# Side-chain swaps in a minibinder against an acyl-CoA thioesterase

The target is an acyl-CoA thioesterase from Bradymonadales, a member of the enzyme class that hydrolyses acyl-CoA thioesters.

Target sequence: MNASNPFSTTLRVRGYELDVFGHVNNAVYLNYFEHCRWEAFGQLGGDVRKSDAQMVVRKLSVEYMAAAFLFDEIEVSLWIERLGRTSATFGQSLRRVADGQVLATAEFVMVTIDASGRPVEVPQWLREQHQA

Starting minibinder, 75 residues: SEEEEEIEKILEKYKKKFEERVKEAKEKGKSLEDYPLTVMFISNKGNLVTISFSYDDGEIYVSVEVRPGKKKDIQ

Structure prediction before any mutation:
């Protein structure tokens, strides 16, 4: 799972996501990124509800590039940039399907923690996806 | 402080990145108004730090907001 072969999912902009100017609120772009991460982890990582560990965001950066509008179909993508022992850096993007316009790009640095908040090793499935 | 040093390091890195983006946009005749670069992270003190770079009327503006972190910030 890399930039050339990312995990992707699509969604359509809903009316309640718009501001008064008819644009998707920038904060909602973060929700789209998060949705994609949950979809990927659920499809590739087995049953997340049985895991004693979770990945949490330590740092993110987002470059906003274009507005999204009502009923736009958006492809949200996720790939692994780097893996450490307890951390993973993901790249993500939002692209409007109809015209190919990139709406935003992001980098997410995540850390795997146990129930007490202590860093633990990244899930094995992530290492497998990075190696593949 | 360690937090202030962490903030300053991140500011310098992303200021440079945003300046490059502004230069590129000017060469292509594109506007960057309303399209910021935003960085958010949880500091070593547990605070949510938000740094945002924006461009308006020929000037680069930087905002830094620091607030106590919340559970939802790490999702």
């Amino acid at each position: 799972m890399n930039a050339s072969n990312p995990f992707s999912t699509t969604l359509r902009v809903r009316g309640y996501e718009l501001d008064v100017f008819g644009h998707v609120n920038n904060a909602v772009y973060l929700n789209y990124f998060e949705h994609c991460r949950w979809e990927a982890f659920g499809q590739l990582g087995g049953d997340v509800r049985k895991s004693d560990a979770q990945m949490v965001v330590r740092k993110l950066s987002v470059e906003y590039m274009a507005a999204a509008f009502l009923f736009d179909e958006i492809e949200v993508s996720l790939w692994i940039e780097r893996l450490g022992r307890t951390s993973a850096t993901f790249g993500q993007s939002l692209r409007r399907v109809a015209d190919g316009q990139v709406l935003a790009t992001a980098e997410f640095v995540m850390v795997t923690i146990d129930a007490s908040g202590r860093p633990v090793e990244v899930p094995q499935w992530l290492r497998e996806q990075h190696q593949a | 402080s360690e937090e202030e040093e962490e903030i300053e390091k991140i500011l310098e890195k992303y200021k440079k990145k945003f300046e490059e983006r502004v230069k590129e946009a000017k060469e292509k005749g594109k506007s960057l108004e309303d399209y910021p670069l935003t960085v958010m992270f949880i500091s070593n003190k547990g605070n949510l730090v938000t740094i945002s770079f924006s461009y308006d009327d020929g000037e680069i503006y930087v905002s830094v907001e620091v607030r106590p972190g919340k559970k939802k910030d790490i999702q």

The site centres on the target strand from Val56 to Tyr64, along with the following loop, Met65 to Ala67, and nearby helical residues including Leu30 and Arg37. The binder's first strand pairs with this target strand through backbone hydrogen bonds, and its first helix lies alongside.

All structures and binding effects here are predicted in silico, not measured. Each candidate carries swaps in the binder and is built on, and compared with, the incumbent, the best design so far.

## 1. p.Lys9Arg

Under p.Lys9Arg, predicted affinity stays about where it is. Neither lysine nor arginine makes a steady target contact from this position in the first helix, and the positive charge is conserved. The starting design remains the incumbent.

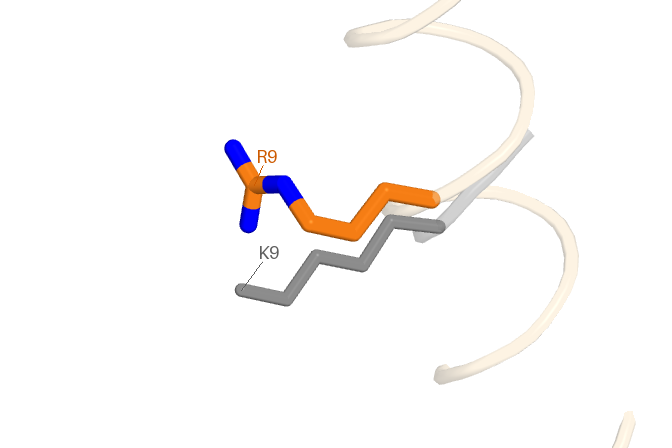
The p.Lys9Arg swap, old side chain gray and new one orange, with no target residue (blue in these close-ups) near enough to draw. Only one of the repeated predictions is pictured each time, with dashes for its possible hydrogen bonds; the text follows the consensus of the predictions, so the two can differ.

## 2. p.Lys17Gln + p.Tyr35Glu

Versus the incumbent, this candidate is predicted to be much the weaker binder. Beforehand, the binder's loop residue Tyr35 rests against target Tyr64, Met65 and Ala66, while its helical Lys17 grazes target Glu63. Afterwards, the binder cannot be placed reliably. Losing an aromatic surface and adding net negative charge near Glu63 could both hurt, but their effects are not separated.

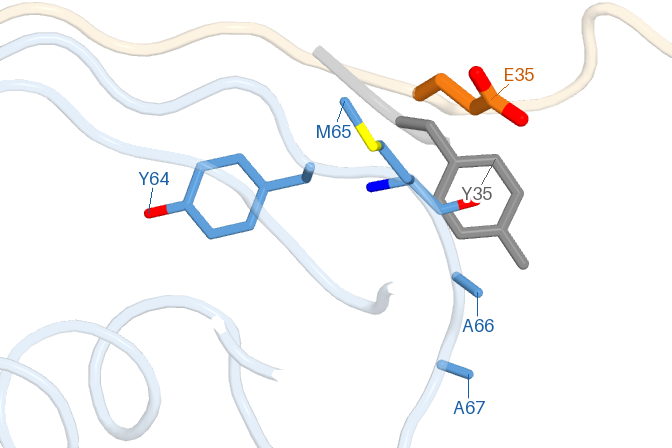
The p.Tyr35Glu swap, overlaid on the earlier pose, beside target Tyr64, Met65, Ala66 and Ala67.

## 3. p.Phe41Gln

Binding-wise, p.Phe41Gln is modelled as severely impaired. Phe41, in the binder's first strand, lies against target Lys59, and with glutamine no dependable pose emerges. The ring probably covers the hydrocarbon stretch of the lysine in a way that a flexible, polar amide cannot.

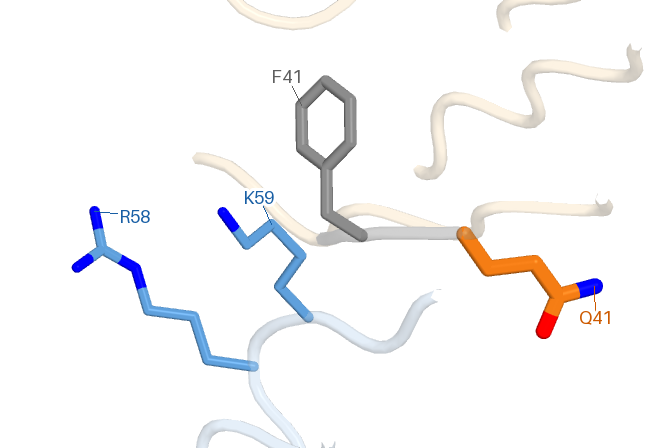
The p.Phe41Gln swap, overlaid on the earlier pose, with target Arg58 and Lys59.

## 4. p.Ile42Tyr

The p.Ile42Tyr candidate is expected to bind about as strongly as the incumbent and is not kept. This strand position holds target Arg58 through the backbone, which may explain its tolerance, and tyrosine adds another backbone hydrogen bond there. Binder Lys17 gains a salt bridge to target Glu63. Binder Ile74 trades its contact with target Val56 and its backbone bond to Val57 for packing against Val57 and Leu60.

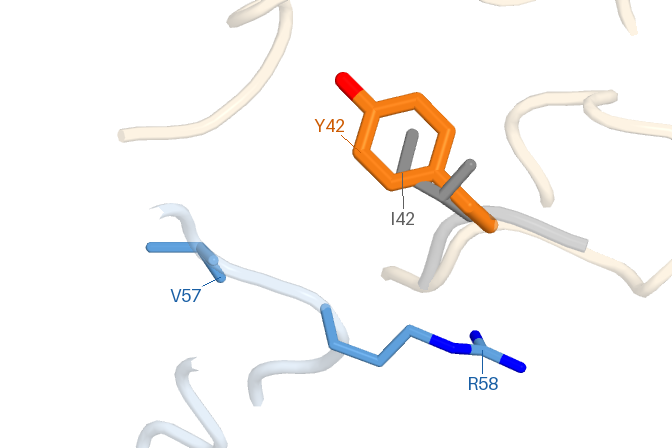
The p.Ile42Tyr swap next to target Val57 and Arg58.

## 5. p.Arg21Asp + p.Ile74Tyr

Under this pair, computed affinity drops sharply. In the incumbent, helical Arg21 forms a salt bridge with target Glu63 and bonds to the backbone of target Tyr64, while Ile74, in the binder's tail, sits against target Val56. The candidate has no trustworthy pose. Aspartate may repel Glu63 and tyrosine may be too bulky for the tail's position, so either could be responsible.

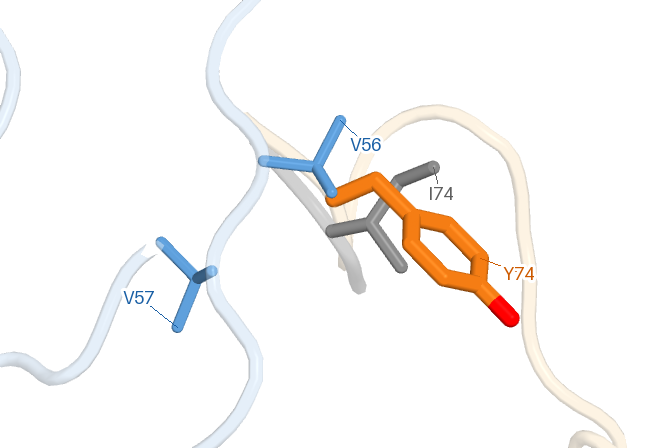
The p.Ile74Tyr swap with target Val56 and Val57.

## 6. p.Val39Gln + p.Met40Tyr

Against the incumbent, this candidate is a far weaker binder in the prediction. Both positions lie mid-strand, where binder Val39 touches target Lys59 and binder Met40 meets target Leu60 through both backbone and side chain. No reliable placement survives the swaps. Added polarity at one position or a rigid ring at the next may disturb the strand pairing.

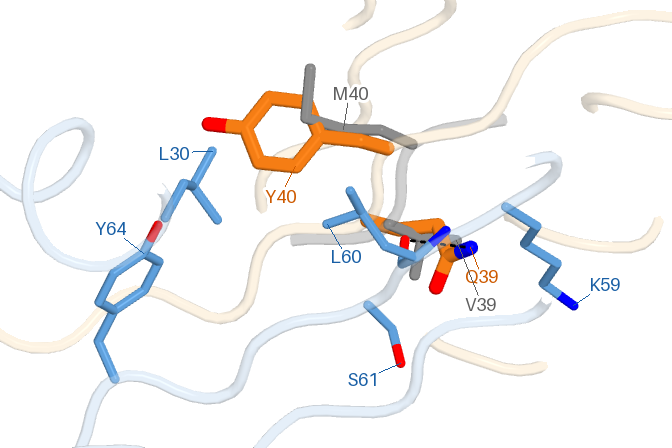
The p.Val39Gln + p.Met40Tyr swaps among target Leu30, Lys59, Leu60, Ser61 and Tyr64.

## 7. p.Val39Ile + p.Phe41Asp

Predicted binding is heavily impaired for this pair. Both original strand residues press against target Lys59, and the new pose is uncertain. Aspartate might seem a natural partner for lysine, but together with candidate 3 the result suggests that nonpolar cover matters more here. A cost from the larger isoleucine cannot be excluded.

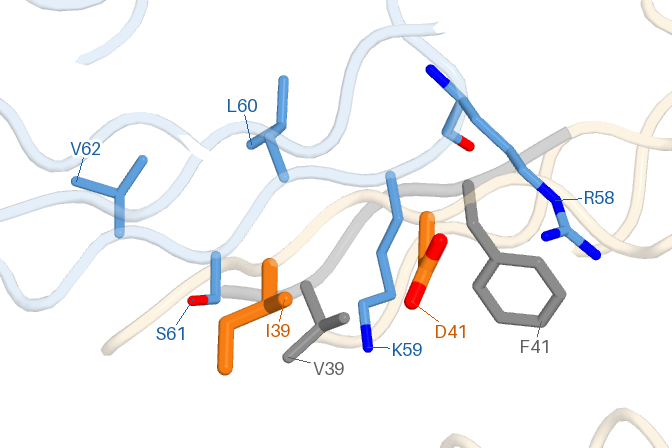
The p.Val39Ile + p.Phe41Asp swaps, overlaid on the earlier pose, along target Arg58 to Val62.

## 8. p.Pro36Ser

The p.Pro36Ser candidate is predicted to bind more strongly and becomes the incumbent. At the start of the binder's first strand, serine keeps the backbone bond to target Tyr64 but gives up proline's packing against it. Binder Tyr35 leaves target Tyr64 and Ala66 to lie against target Glu63 and hydrogen-bond with it, and binder Arg21 loses its bond to the Tyr64 backbone. Removing proline's ring may free the adjoining loop to settle more favorably.

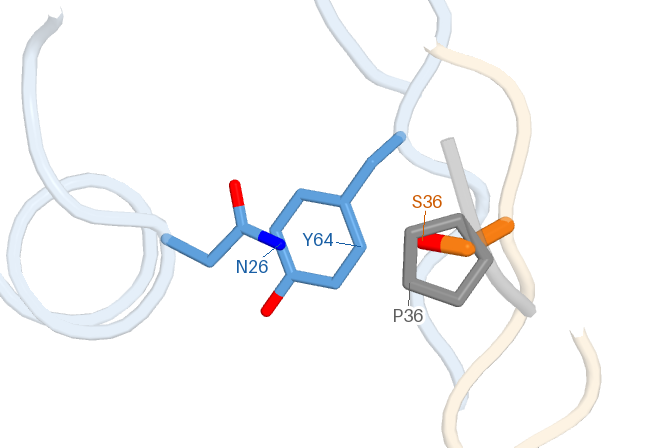
The p.Pro36Ser swap near target Asn26 and Tyr64.

## 9. p.Lys13Glu + p.Thr38Gln

Under these swaps, modelled affinity moves upward, and both join p.Pro36Ser in the incumbent. In the binder's helix, Lys13 puts a positive charge near target Lys59, and glutamate removes that likely repulsion while making only glancing contact. In the strand, Gln38 retains threonine's backbone bond to target Val62 and adds packing and a hydrogen bond with target Tyr64. Binder Lys17 also gains a salt bridge to target Glu63, and binder Gln75 a backbone bond to target Arg37. Either swap, or both, could supply the gain.

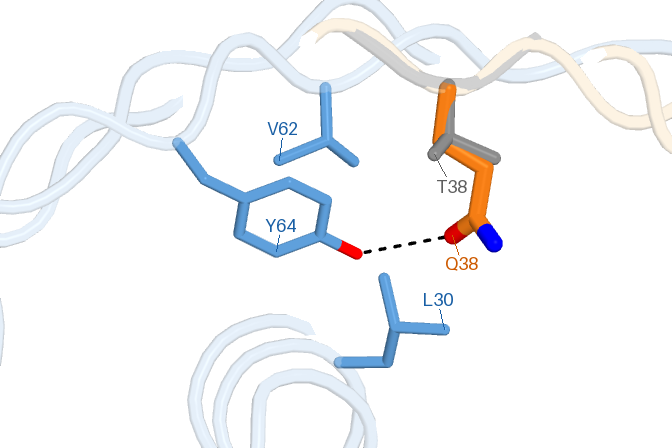
The p.Thr38Gln swap with target Leu30, Val62 and Tyr64.

## 10. p.Arg21Leu + p.Leu37Ile

Versus the new incumbent, this candidate is expected to be much weaker. Leucine in the helix cannot reproduce arginine's salt bridge and hardly reaches target Glu63, although Ile37 in the strand still touches that residue. The pose shifts, parting binder Tyr35 from Glu63 and binder Val39 from target Lys59. The lost charge or isoleucine's different branching may drive the movement.

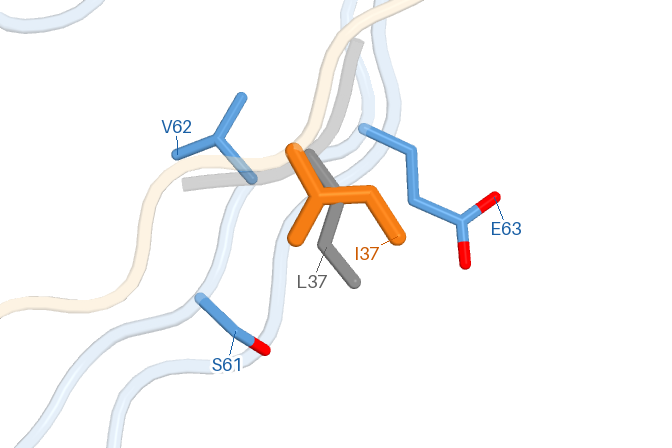
The p.Leu37Ile swap opposite target Ser61, Val62 and Glu63.

## 11. p.Lys30Glu + p.Asp56Lys

Binding-wise, this candidate is essentially unchanged in the prediction, so the incumbent stays. The charge reversals, in a binder loop and the second strand respectively, involve no steady target contact before or after. Binder Arg21 loses its packing and salt bridge with target Glu63 at no evident cost, which suggests that this bridge is not indispensable.

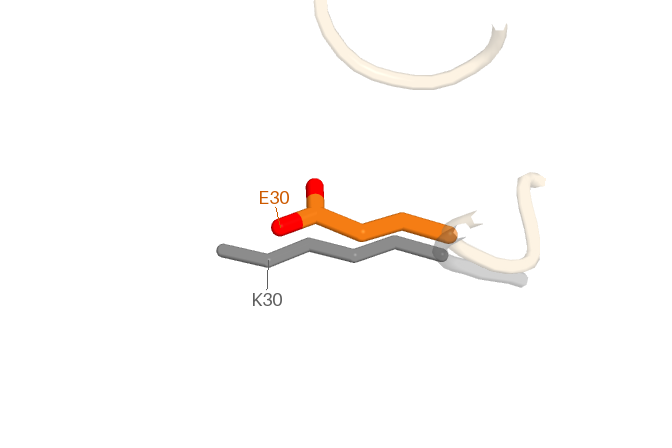
The p.Lys30Glu swap, with no target residue close enough to show.

## 12. p.Tyr14Gln + p.Gln38Asn

This candidate is computed to bind far less strongly than the incumbent. From the binder's helix, Tyr14 hydrogen-bonds to target Lys59 and leans on target Ser61, whereas glutamine makes no lasting contact. The shorter Asn38 keeps its backbone pairing and its packing with target Tyr64 but loses the hydrogen bond to that residue. Binder Lys17 loses its salt bridge, and binder Val39 its packing. Reduced reach at both swapped positions may contribute.

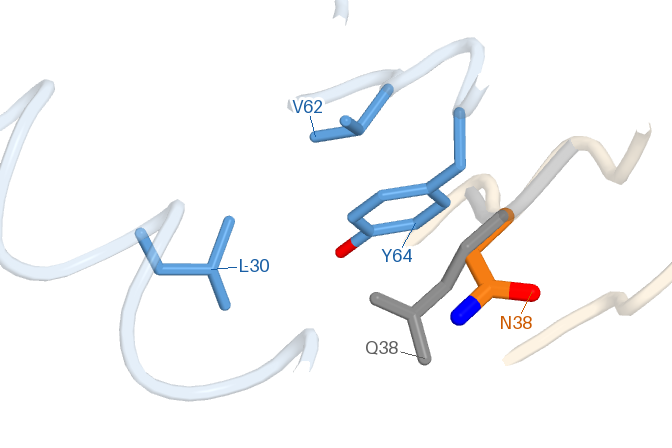
The p.Gln38Asn swap with target Leu30, Val62 and Tyr64.

## 13. p.Arg21Gln + p.Leu37Gln

Under this pair, predicted affinity falls steeply. Binder Gln21 offers target Glu63 a hydrogen bond in place of a salt bridge, and the bridge from binder Lys17 disappears too. In the strand, Gln37 only brushes target Val62 and Glu63, where leucine sat against the latter. Weakening both charge pairing and nonpolar cover around Glu63 is a plausible cause.

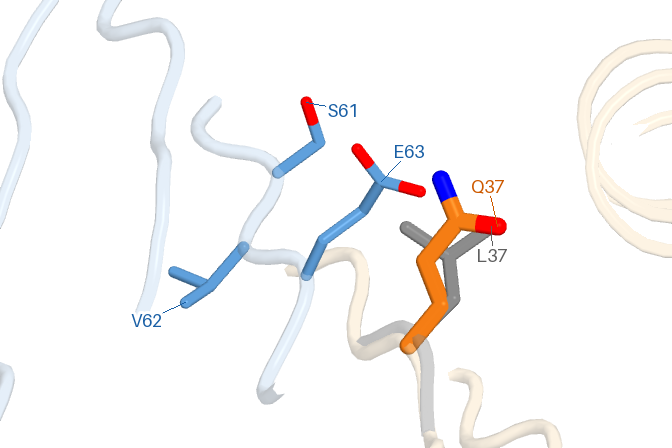
The p.Leu37Gln swap beside target Ser61, Val62 and Glu63.

## 14. p.Leu37Gln + p.Ile74Ser

Compared with the incumbent, this candidate is modelled as a much weaker binder. This time Gln37 maintains contact with target Glu63, but Ser74 loses isoleucine's packing with target Val56 and its backbone bond to Val57. The Gln75 backbone bond, Lys17 salt bridge and Gln38 packing also vanish from the binder, although its Tyr35 picks up target Met65. A released tail may explain much of the loss, but neither swap is tested alone.

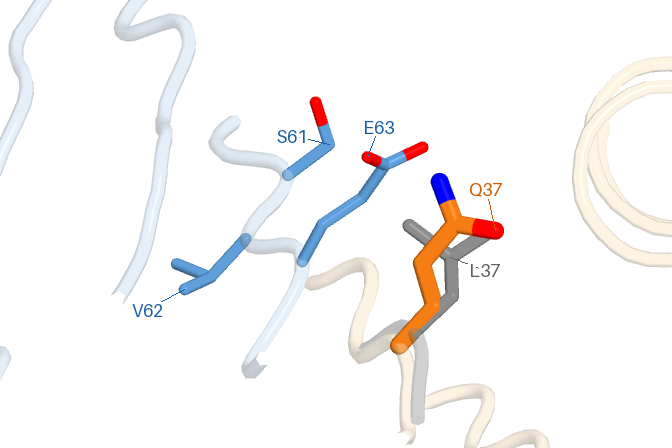
The p.Leu37Gln swap in this candidate, with target Ser61, Val62 and Glu63.

## 15. p.Asp34Gly

Computed binding is about unchanged with p.Asp34Gly, which is not carried forward. This binder loop aspartate only skims target Tyr64 through Ala67, and glycine skims Tyr64 alone. Such light contacts apparently contribute little.

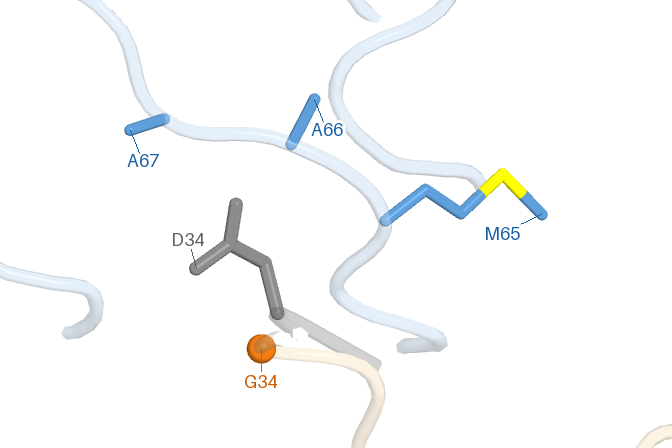
The p.Asp34Gly swap near target Met65, Ala66 and Ala67.

## 16. p.Gln38Ile

The p.Gln38Ile candidate is predicted to bind less strongly than the incumbent. Isoleucine preserves the strand's backbone bond to target Val62 and the packing with target Tyr64, but its side chain cannot hydrogen-bond. Elsewhere, binder Ile42 gains a backbone bond to target Arg58, and binder Gln75 loses its bond to target Arg37. This single swap suggests that glutamine's amide adds something beyond packing.

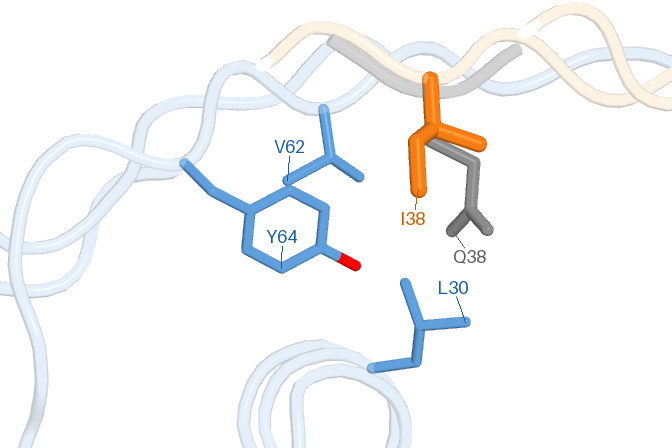
The p.Gln38Ile swap with target Leu30, Val62 and Tyr64.

## 17. p.Val39Phe + p.Gln75Thr

Under these swaps, expected affinity moves downward. In the binder's strand, Phe39 contacts target Ser61 instead of Lys59. Binder Tyr14 loses its hold on both, and binder Lys17 loses its salt bridge, while binder Asp34 gains contact with target Ala66. The terminal Thr75 keeps the backbone bond to target Arg37. The new ring may crowd out Tyr14, though the paired swaps leave this unproven.

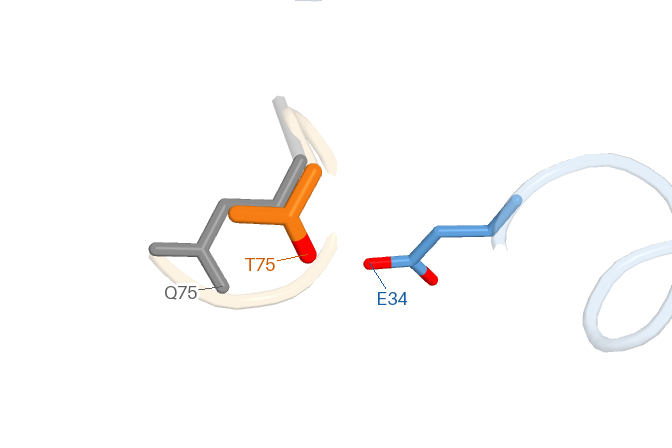
The p.Gln75Thr swap near target Glu34.

## The resulting design and what the target wants

The best design is candidate 9, carrying p.Lys13Glu + p.Pro36Ser + p.Thr38Gln. It is predicted to bind far better than the starting design, and its interface is modelled with confidence.

Final sequence: SEEEEEIEKILEEYKKKFEERVKEAKEKGKSLEDYSLQVMFISNKGNLVTISFSYDDGEIYVSVEVRPGKKKDIQ

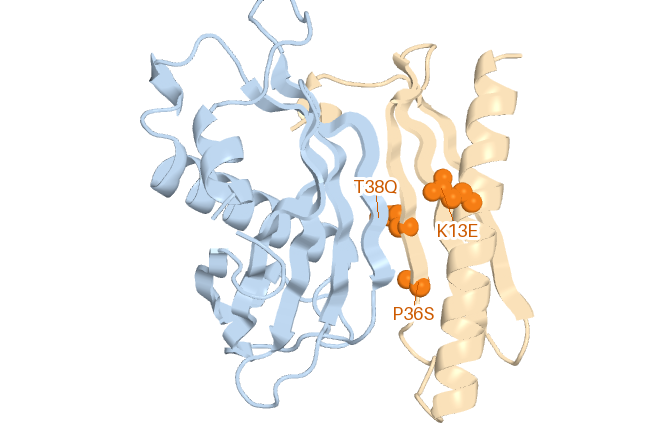
The whole final complex, with the target pale blue, the binder pale orange and the side chains that differ from the start as orange spheres.

The predictions favor a binder strand whose positions 36, 38, 40 and 42 pair with the backbone of target Tyr64, Val62, Leu60 and Arg58. Along it, they prefer serine to proline at 36, and a glutamine at 38 that can hydrogen-bond to Tyr64. They also favor keeping Leu37, Val39, Met40 and Phe41 as nonpolar cover, with the clearest evidence for Phe41. Position 42 accepts isoleucine or tyrosine.

Around that strand, the favored binder places Tyr14 against target Lys59 and Ser61, with glutamate rather than lysine nearby at 13. It surrounds target Glu63 with Lys17, Arg21 and Tyr35, and rests Ile74 on target Val56. Support for these choices comes from paired swaps and is less certain.

The predictions argue against polar replacements for the packing residues, aromatic bulk at 39 or 40, and stripping several contacts from target Glu63 at once. The swaps tried at binder positions 9, 30, 34 and 56 make little predicted difference.